The target is an HNH endonuclease signature motif containing protein from Bacteroides, possibly just one domain of it.

Target sequence: MPVLILFCLKKFYRTAIIIFSKATLVQDGLRKDASGEYIHRDAYGKAEHPWGWEVDHIKPISEGGTNKLSNLRPLNIPANRGRNN

Starting antibody Fv, with each chain numbered sequentially: VH: DVQLQESGPSLVKPSQTLSLTCSVTGDSITSDQWSWIRKFPGNRLEYMGYVNVSGIAFYNPSLKSRISITRDTSKNQYYLDLNSVTTEDTATYYCANPLLEYWGQGTLVTVSA VL: DIVLTQSPATLSVTPGNSVSLSCRASQSVESFLHWYQQKSHESPRLLIKAASTLASGIPSRFSGSGSGTDFTLSINSVETEDFGMYFCQQYYQQFSTFGGGTKLEIK

Backbone model:
Amino acid sequence: MPVLILFCLKKFYRTAIIIFSKATLVQDGLRKDASGEYIHRDAYGKAEHPWGWEVDHIKPISEGGTNKLSNLRPLNIPANRGRNN
Amino acid sequence: DVQLQESGPSLVKPSQTLSLTCSVTGDSITSDQWSWIRKFPGNRLEYMGYVNVSGIAFYNPSLKSRISITRDTSKNQYYLDLNSVTTEDTATYYCANPLLEYWGQGTLVTVSA
Amino acid sequence: DIVLTQSPATLSVTPGNSVSLSCRASQSVESFLHWYQQKSHESPRLLIKAASTLASGIPSRFSGSGSGTDFTLSINSVETEDFGMYFCQQYYQQFSTFGGGTKLEIK
């Protein structure tokens, strides 16, 4: 693994931890997203995990939202699948 | 205190639909995910599926064509329908929350001609 | 599906002795593993959460360890009320699987 790729992965992981910690605490490692669905700290990007989560824009980019941390939240992947929720 | 109680028939004939109700007290059904689990004779446990906080159901692929999980938020109940049952569906059926700290007492359903 | 293999299938023990029960996963489940006790005609009782966290109301003689693929439930100084079935459950995948169980019985 090239040093640059490892550095980028470390930066993304730290940002993901910060975003995850914005969700409501349930117990160690487990939180609820904005819609009340469970998410787990160690399940970032795991689409096949019941508590897998991804980063979501509070205000969509198409509506003028940004990629600043204040506009990012974690959302449960199973519940958010297909953008029909 | 969250309590779950299963109810429904104890005997179902082959090819019919097994229908069970889980009544939830002590919490709103919309505050959590709710599961159905069954235990076969011989102590094998199978996770059947769940309905999430938003009311979307997810089914074990082994049962996807036969299973339906729904809820009625006004009654604080959720339901299992299992179609086209055979004697191999004889089991004790449990409702539980997904954290599995709260289980119902279980209800034995026998599938017999 | 992740297969959980529990061993031994049956474990005979004299009350007062300590035992360890094994659960091995066919692939890593990290720490997403629960342990349950189930006595005859009762619902499962959660003993250990997330491989090692004692569930509320469970005596401290119970403990869990392991991560990845190899997990152990330990009972220090077995009491007569501890006899029954013990199951592990992985919740790493969307649909959990369970081990086949270990029967703990009096020697």

All structures and binding effects here are predictions from modelled interfaces, not measurements.

## Round 1: heavy-chain D32 and Y50

Are heavy-chain D32→I and Y50→F likely to hurt the interaction with the target? Yes, they are predicted to hurt it. The first replaces a negative charge in CDR-H1 with a branched hydrocarbon, and the second removes a hydroxyl from CDR-H2. Neither the starting design nor this variant has a reliable placement on the target, so contacts cannot explain the loss. The start remains the running best.

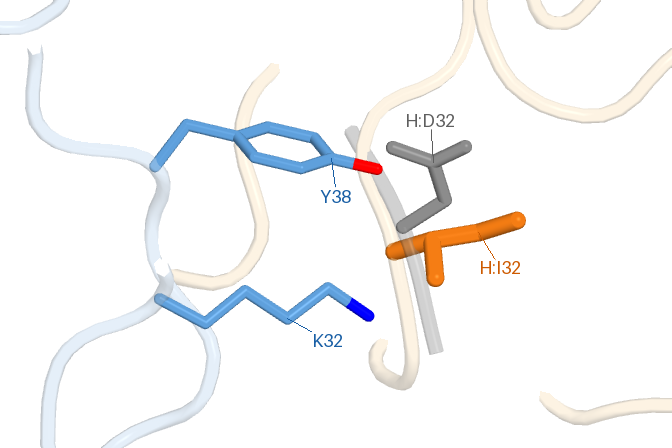
Heavy-chain D32→I with target K32 and Y38, showing the old side chain in gray, the new one in orange and target residues in blue. Each close-up shows one of several predicted models, with close polar atoms joined by dashes; some don't hold up in repeat predictions, and the text doesn't count them.

## Round 2: heavy-chain F58, light-chain Y92

With heavy-chain F58→H and light-chain Y92→L, is binding tightened or loosened? Loosened, by the look of the model. CDR-H2 gets a smaller, more polar ring, while CDR-L3 gives up a ring and its hydroxyl. The binding geometry is too uncertain to show which matters, and both mutations are dropped.

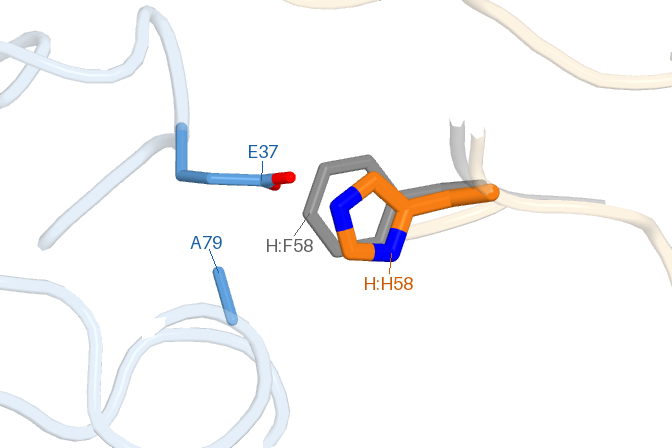
Heavy-chain F58→H with target E37 and A79, the old binder overlaid on the new pose.

## Round 3: heavy-chain S54, light-chain Y91

Consider heavy-chain S54→N with light-chain Y91→L: does binding drop? Yes, predicted binding drops. Asparagine brings a larger polar group to CDR-H2, and leucine leaves this CDR-L3 side chain unable to hydrogen bond. There are no dependable contacts to compare, and the start stays in place.

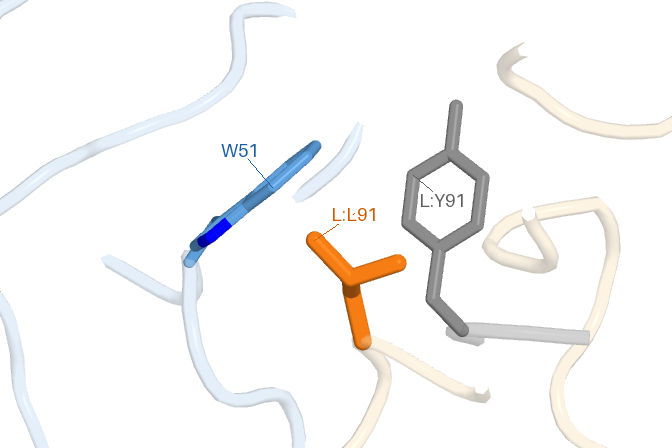
Light-chain Y91→L with target W51.

## Round 4: heavy-chain V53 and L99

Do heavy-chain V53→R and L99→N improve recognition of the target? No, computed recognition worsens. Two hydrophobic side chains are lost, one to a long positive residue in CDR-H2 and one to an amide in CDR-H3. Polar groups are costly to bury without partners, though the unsettled model cannot say whether that happens here. Neither is kept.

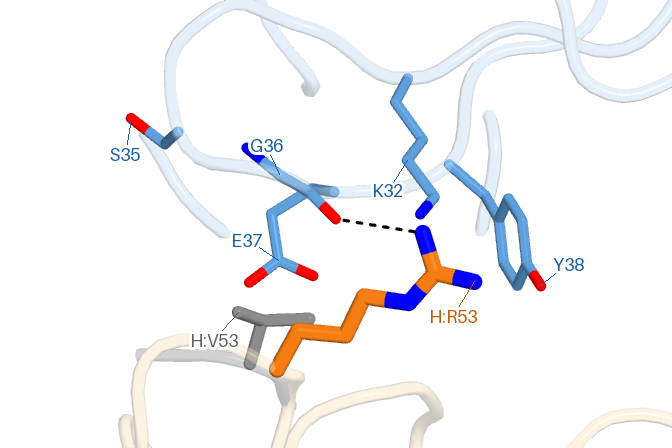
Heavy-chain V53→R with target K32, S35, G36, E37 and Y38.

## Round 5: heavy-chain Y50 and N52, light-chain Y92

Can heavy-chain Y50→F and N52→H, together with light-chain Y92→N, be regarded as beneficial? No, the set is predicted to be detrimental. CDR-H2 loses a hydroxyl and gains an imidazole ring, and a large aromatic in CDR-L3 shrinks to an amide. The antibody still finds no definite position on the target, so the cause is unknown. All three are discarded.

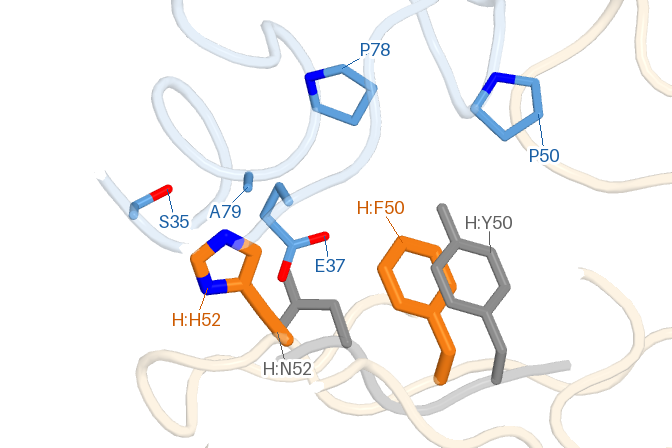
Heavy-chain N52→H and Y50→F with target S35, E37, P50, P78 and A79.

## Round 6: light-chain F32 and Y92

Would you expect light-chain F32→M and Y92→R to harm the interaction? Yes, the prediction is that they do. Flat rings in CDR-L1 and CDR-L3 give way to flexible chains, one of them charged. Flexible chains generally cost more to hold still, but no trustworthy contacts confirm that explanation. The running best is unchanged.

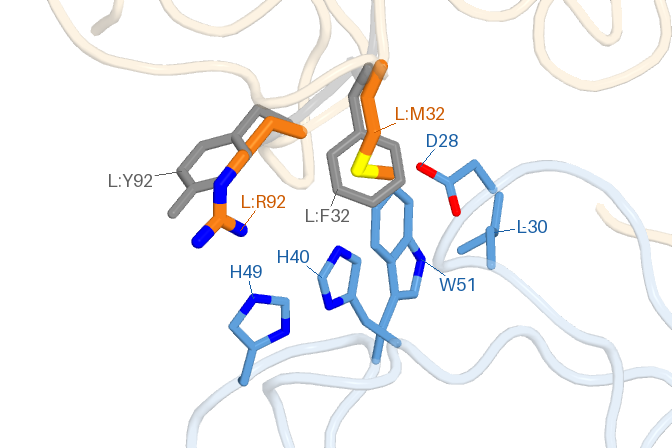
Light-chain F32→M and Y92→R with target D28, L30, H40, H49 and W51, the old binder overlaid on the new pose.

## Round 7: heavy-chain F58, light-chain Y91

Do heavy-chain F58→W and light-chain Y91→A tighten or loosen binding? They loosen it, according to the model. The ring in CDR-H2 grows, while the one in CDR-L3 is cut back to a methyl group. With the placement unresolved, crowding cannot be told from lost packing. The pair is set aside.

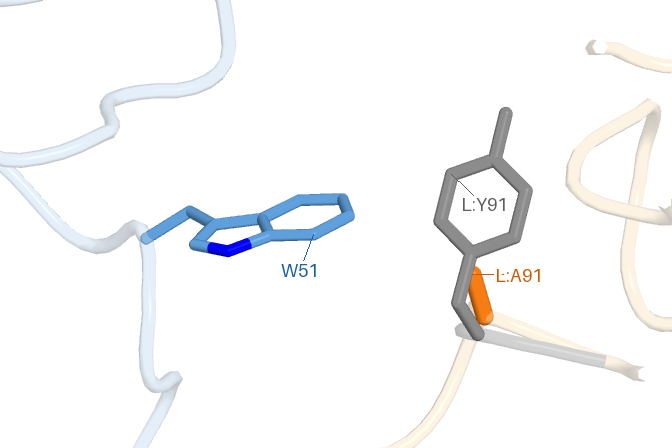
Light-chain Y91→A with target W51, the old binder overlaid on the new pose.

## Round 8: heavy-chain L99, light-chain F32

Judge the variant with heavy-chain L99→I and light-chain F32→V: does binding fall? Yes, it is computed to fall. Both positions, in CDR-H3 and CDR-L1, stay hydrophobic but now branch next to the backbone, and valine is much smaller than phenylalanine. Shape may matter, although no firm interface shows how. Both mutations are dropped.

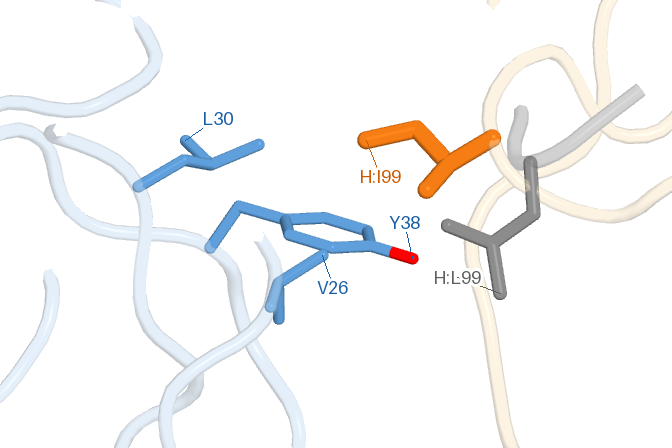
Heavy-chain L99→I with target V26, L30 and Y38, the old binder overlaid on the new pose.

## Round 9: heavy-chain V53, light-chain F32

Do heavy-chain V53→S and light-chain F32→P confer better recognition? No, predicted recognition declines. Serine makes a CDR-H2 position small and polar, while proline removes a ring from CDR-L1 and constrains its backbone. The contacts are again too uncertain to give a reason, and the start is retained.

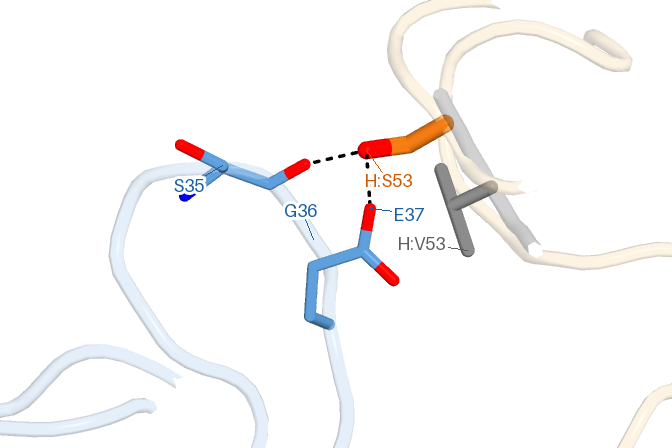
Heavy-chain V53→S with target S35, G36 and E37.

## Round 10: heavy-chain N52 and L99

Are heavy-chain N52→V and L99→S beneficial for engaging the target? No, they are detrimental in the model. CDR-H2 trades an amide for a small hydrophobic group, and CDR-H3 trades hydrophobic bulk for a hydroxyl. No settled binding mode emerges to explain the result, and neither is carried forward.

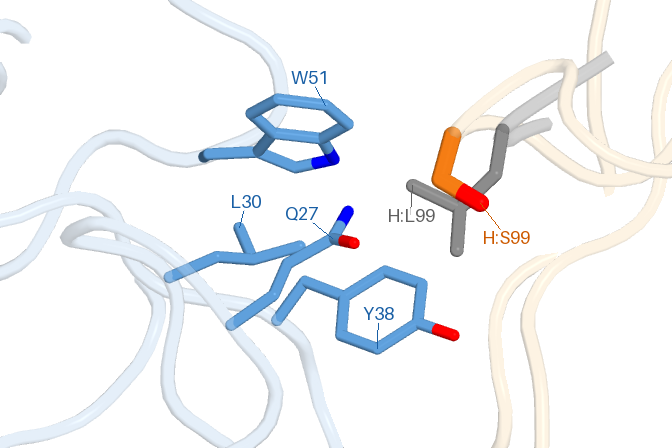
Heavy-chain L99→S with target Q27, L30, Y38 and W51.

## Round 11: heavy-chain Y50, light-chain F95

Are heavy-chain Y50→M and light-chain F95→I likely to hurt the interaction? No, they are predicted to help a great deal. The antibody now takes up a defined position, with heavy-chain M50 in CDR-H2 resting against target P50. Light-chain I95 in CDR-L3 makes no lasting contact with the target.

Methionine may mold around the proline more easily than a rigid ring, which would fit the poorer results of both variants carrying heavy-chain Y50→F. The isoleucine could also help indirectly by changing how the loops sit, so neither mutation earns the credit alone. The pair becomes the running best.

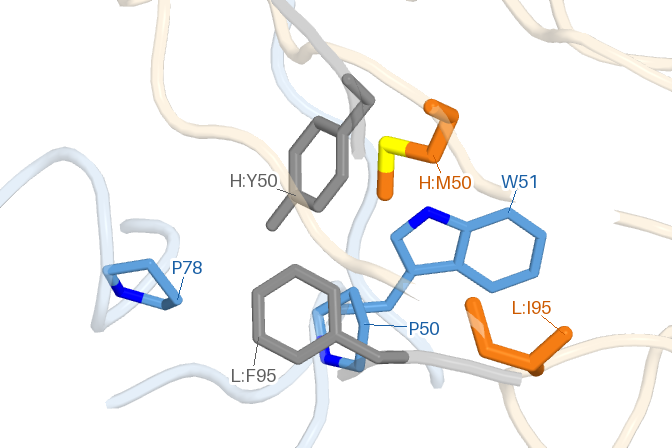
Heavy-chain Y50→M and light-chain F95→I with target P50, W51 and P78.

## Round 12: light-chain S31 and Y92

With light-chain S31→Q and Y92→H, is binding tightened or loosened? Seemingly neither, as the prediction is about the same. In CDR-L1, S31 only grazes target Q27, whereas the longer glutamine hydrogen bonds to target D28. In CDR-L3, Y92 packs against target H40 and D42 and hydrogen bonds to D42, while histidine merely brushes those two and H49. The gain and the loss may cancel. Neither mutation is kept.

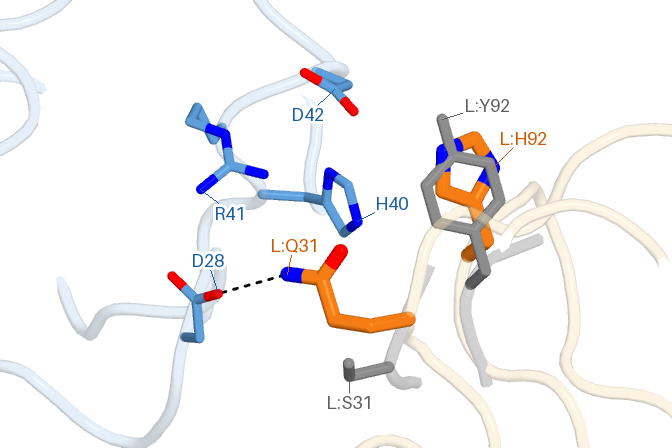
Light-chain Y92→H and S31→Q with target D28, H40, R41 and D42.

## Round 13: heavy-chain F58, light-chain Y92

Take heavy-chain F58→K with light-chain Y92→N: does binding drop? Yes, predicted binding drops sharply. Heavy-chain F58 in CDR-H2 lies against target P50 and P78, but lysine only skims P78. In CDR-L3, asparagine loses the tyrosine's hold on target H40 and D42 and makes faint contact with K46, E48 and H49.

The whole antibody shifts. Heavy-chain D32 loses its salt bridge to target K32, and heavy-chain Q33 and N52 lose hydrogen bonds to target W51 and E37, respectively. New heavy-chain contacts with target K32, E37 and G82 apparently do not compensate. The two rings probably help anchor the antibody, though their separate roles are not tested. The round 11 design remains the running best.

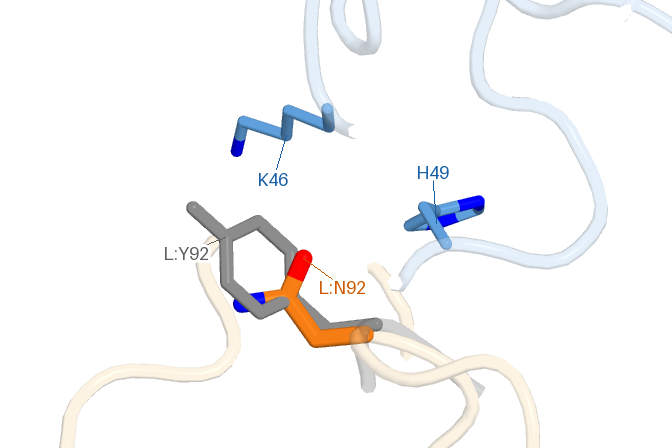
Light-chain Y92→N with target K46 and H49, the old binder overlaid on the new pose.

## Round 14: heavy-chain I56, light-chain S31

Do heavy-chain I56→V and light-chain S31→Y improve recognition? No, computed recognition is far worse. Heavy-chain I56 in CDR-H2 packs against target P78, which valine, one carbon shorter, hardly reaches. The tyrosine in CDR-L1 touches target Q27 as lightly as the serine does, adding bulk without a new interaction. Lost packing is a plausible cause, but these small contact changes do not fully explain so large a fall. Both are discarded.

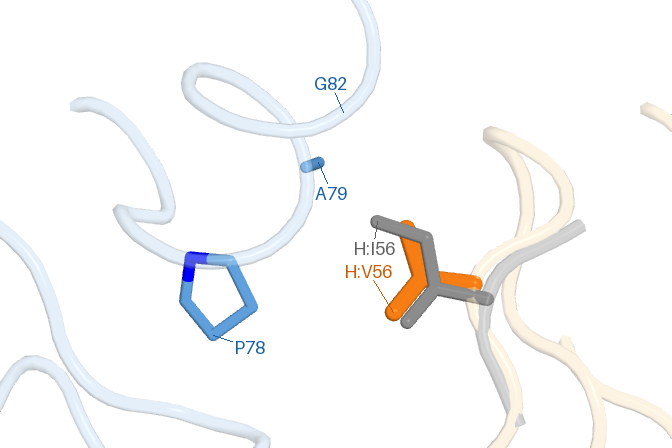
Heavy-chain I56→V with target P78, A79 and G82.

## Round 15: light-chain S31 and Q93

Can light-chain S31→N and Q93→G be regarded as beneficial for engaging the target? Yes, they are predicted to be beneficial. Asparagine in CDR-L1 turns a glancing contact with target Q27 into a hydrogen bond. In CDR-L3, Q93 has no consistent target contact, whereas glycine hydrogen bonds to target H49 through its backbone.

Light-chain Y92 also gains a backbone hydrogen bond to H49, and light-chain Q94 trades packing on target P50 for E48. Glycine's flexibility may let the loop settle against the target, though the asparagine could contribute as well. Both join the running best.

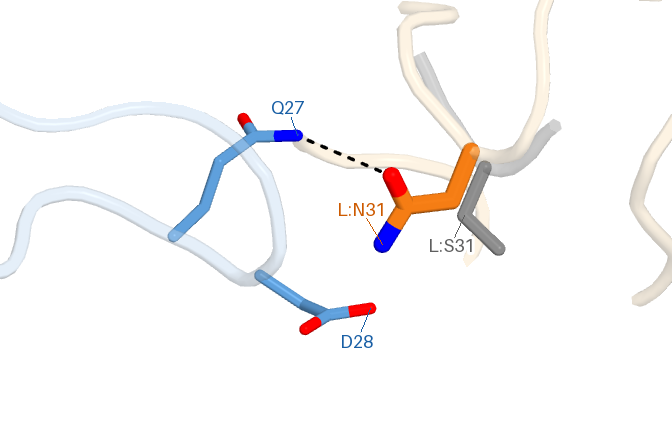
Light-chain S31→N with target Q27 and D28.

## Round 16: heavy-chain N52, light-chain E30 and Q94

Should heavy-chain N52→F with light-chain E30→S and Q94→P be expected to hurt the interaction? No, the model says they help. In CDR-H2, phenylalanine gives up the asparagine's hydrogen bond to target E37 but still packs against it, and also reaches target P50 and P78. A broad nonpolar ring plausibly suits those prolines. The histidine and valine tried here earlier are smaller and came in designs with no settled placement.

In CDR-L1, serine has no steady target contact, so the glutamate's salt bridge to target R41 is lost, along with its likely repulsion from target D42. In CDR-L3, proline keeps the packing on target H49 but not on E48.

Nearby, heavy-chain Q33 gains a hydrogen bond to target E37 as heavy-chain S54 loses one, and heavy-chain I56 extends onto target A79 and G82. Heavy-chain Q33 and F58 stop packing on target W51 and P78, respectively. The gain belongs to the three mutations together, and all are carried forward.

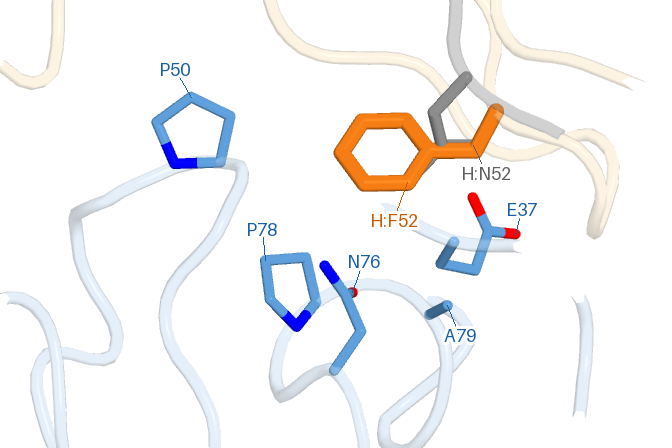
Heavy-chain N52→F with target E37, P50, N76, P78 and A79.

## What the predictions favor

The round 16 design is the best overall, with a confidently modelled interface and far better predicted binding than the start. It carries heavy-chain Y50→M and N52→F, and light-chain E30→S, S31→N, Q93→G, Q94→P and F95→I.

Final sequence: VH: DVQLQESGPSLVKPSQTLSLTCSVTGDSITSDQWSWIRKFPGNRLEYMGMVFVSGIAFYNPSLKSRISITRDTSKNQYYLDLNSVTTEDTATYYCANPLLEYWGQGTLVTVSA VL: DIVLTQSPATLSVTPGNSVSLSCRASQSVSNFLHWYQQKSHESPRLLIKAASTLASGIPSRFSGSGSGTDFTLSINSVETEDFGMYFCQQYYGPISTFGGGTKLEIK

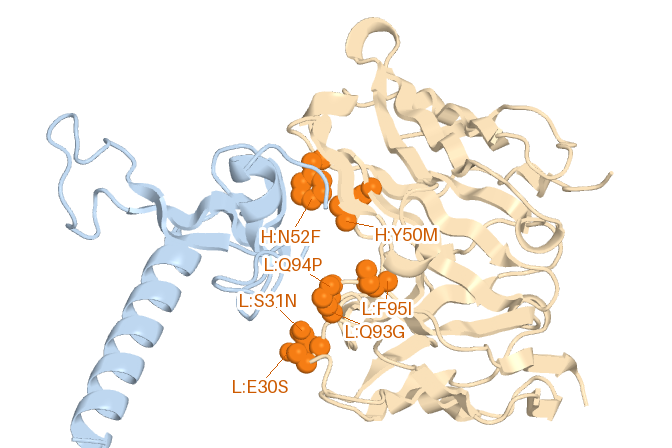
The final complex, with the target in pale blue, the binder in pale orange and side chains that differ from the start as orange spheres.

The predictions favor nonpolar cover for target P50 and P78, supplied by flexible M50, aromatic F52 and F58, and full-length I56 on the heavy chain. A second hydrophobic patch, around target L30, Y38 and W51, is met by heavy-chain P98 and L99 and light-chain F32 and Y91.

Polar target residues are matched by specific partners. Heavy-chain D32 offers an acid to target K32, and heavy-chain Q33 hydrogen bonds to target E37 and W51. Tyrosines suit light-chain 91 and 92, where they both pack and hydrogen bond, with target Q27 and with target H40 and D42, respectively. Backbone hydrogen bonds tie CDR-H2 to target E37, N84 and N85, and CDR-L3 to target H40 and H49. Asparagine at light-chain 31 and glycine at 93 are favored as a pair, although their own hydrogen bonds do not clearly persist in the final model.

Every mutation was tested alongside others, so the cautions apply to combinations. The predictions weigh most heavily against replacing the rings at heavy-chain 58 and light-chain 92 with charged or small polar residues, and against shortening heavy-chain I56 while adding bulk at light-chain 31. They favor keeping those packing residues and covering the target's prolines closely.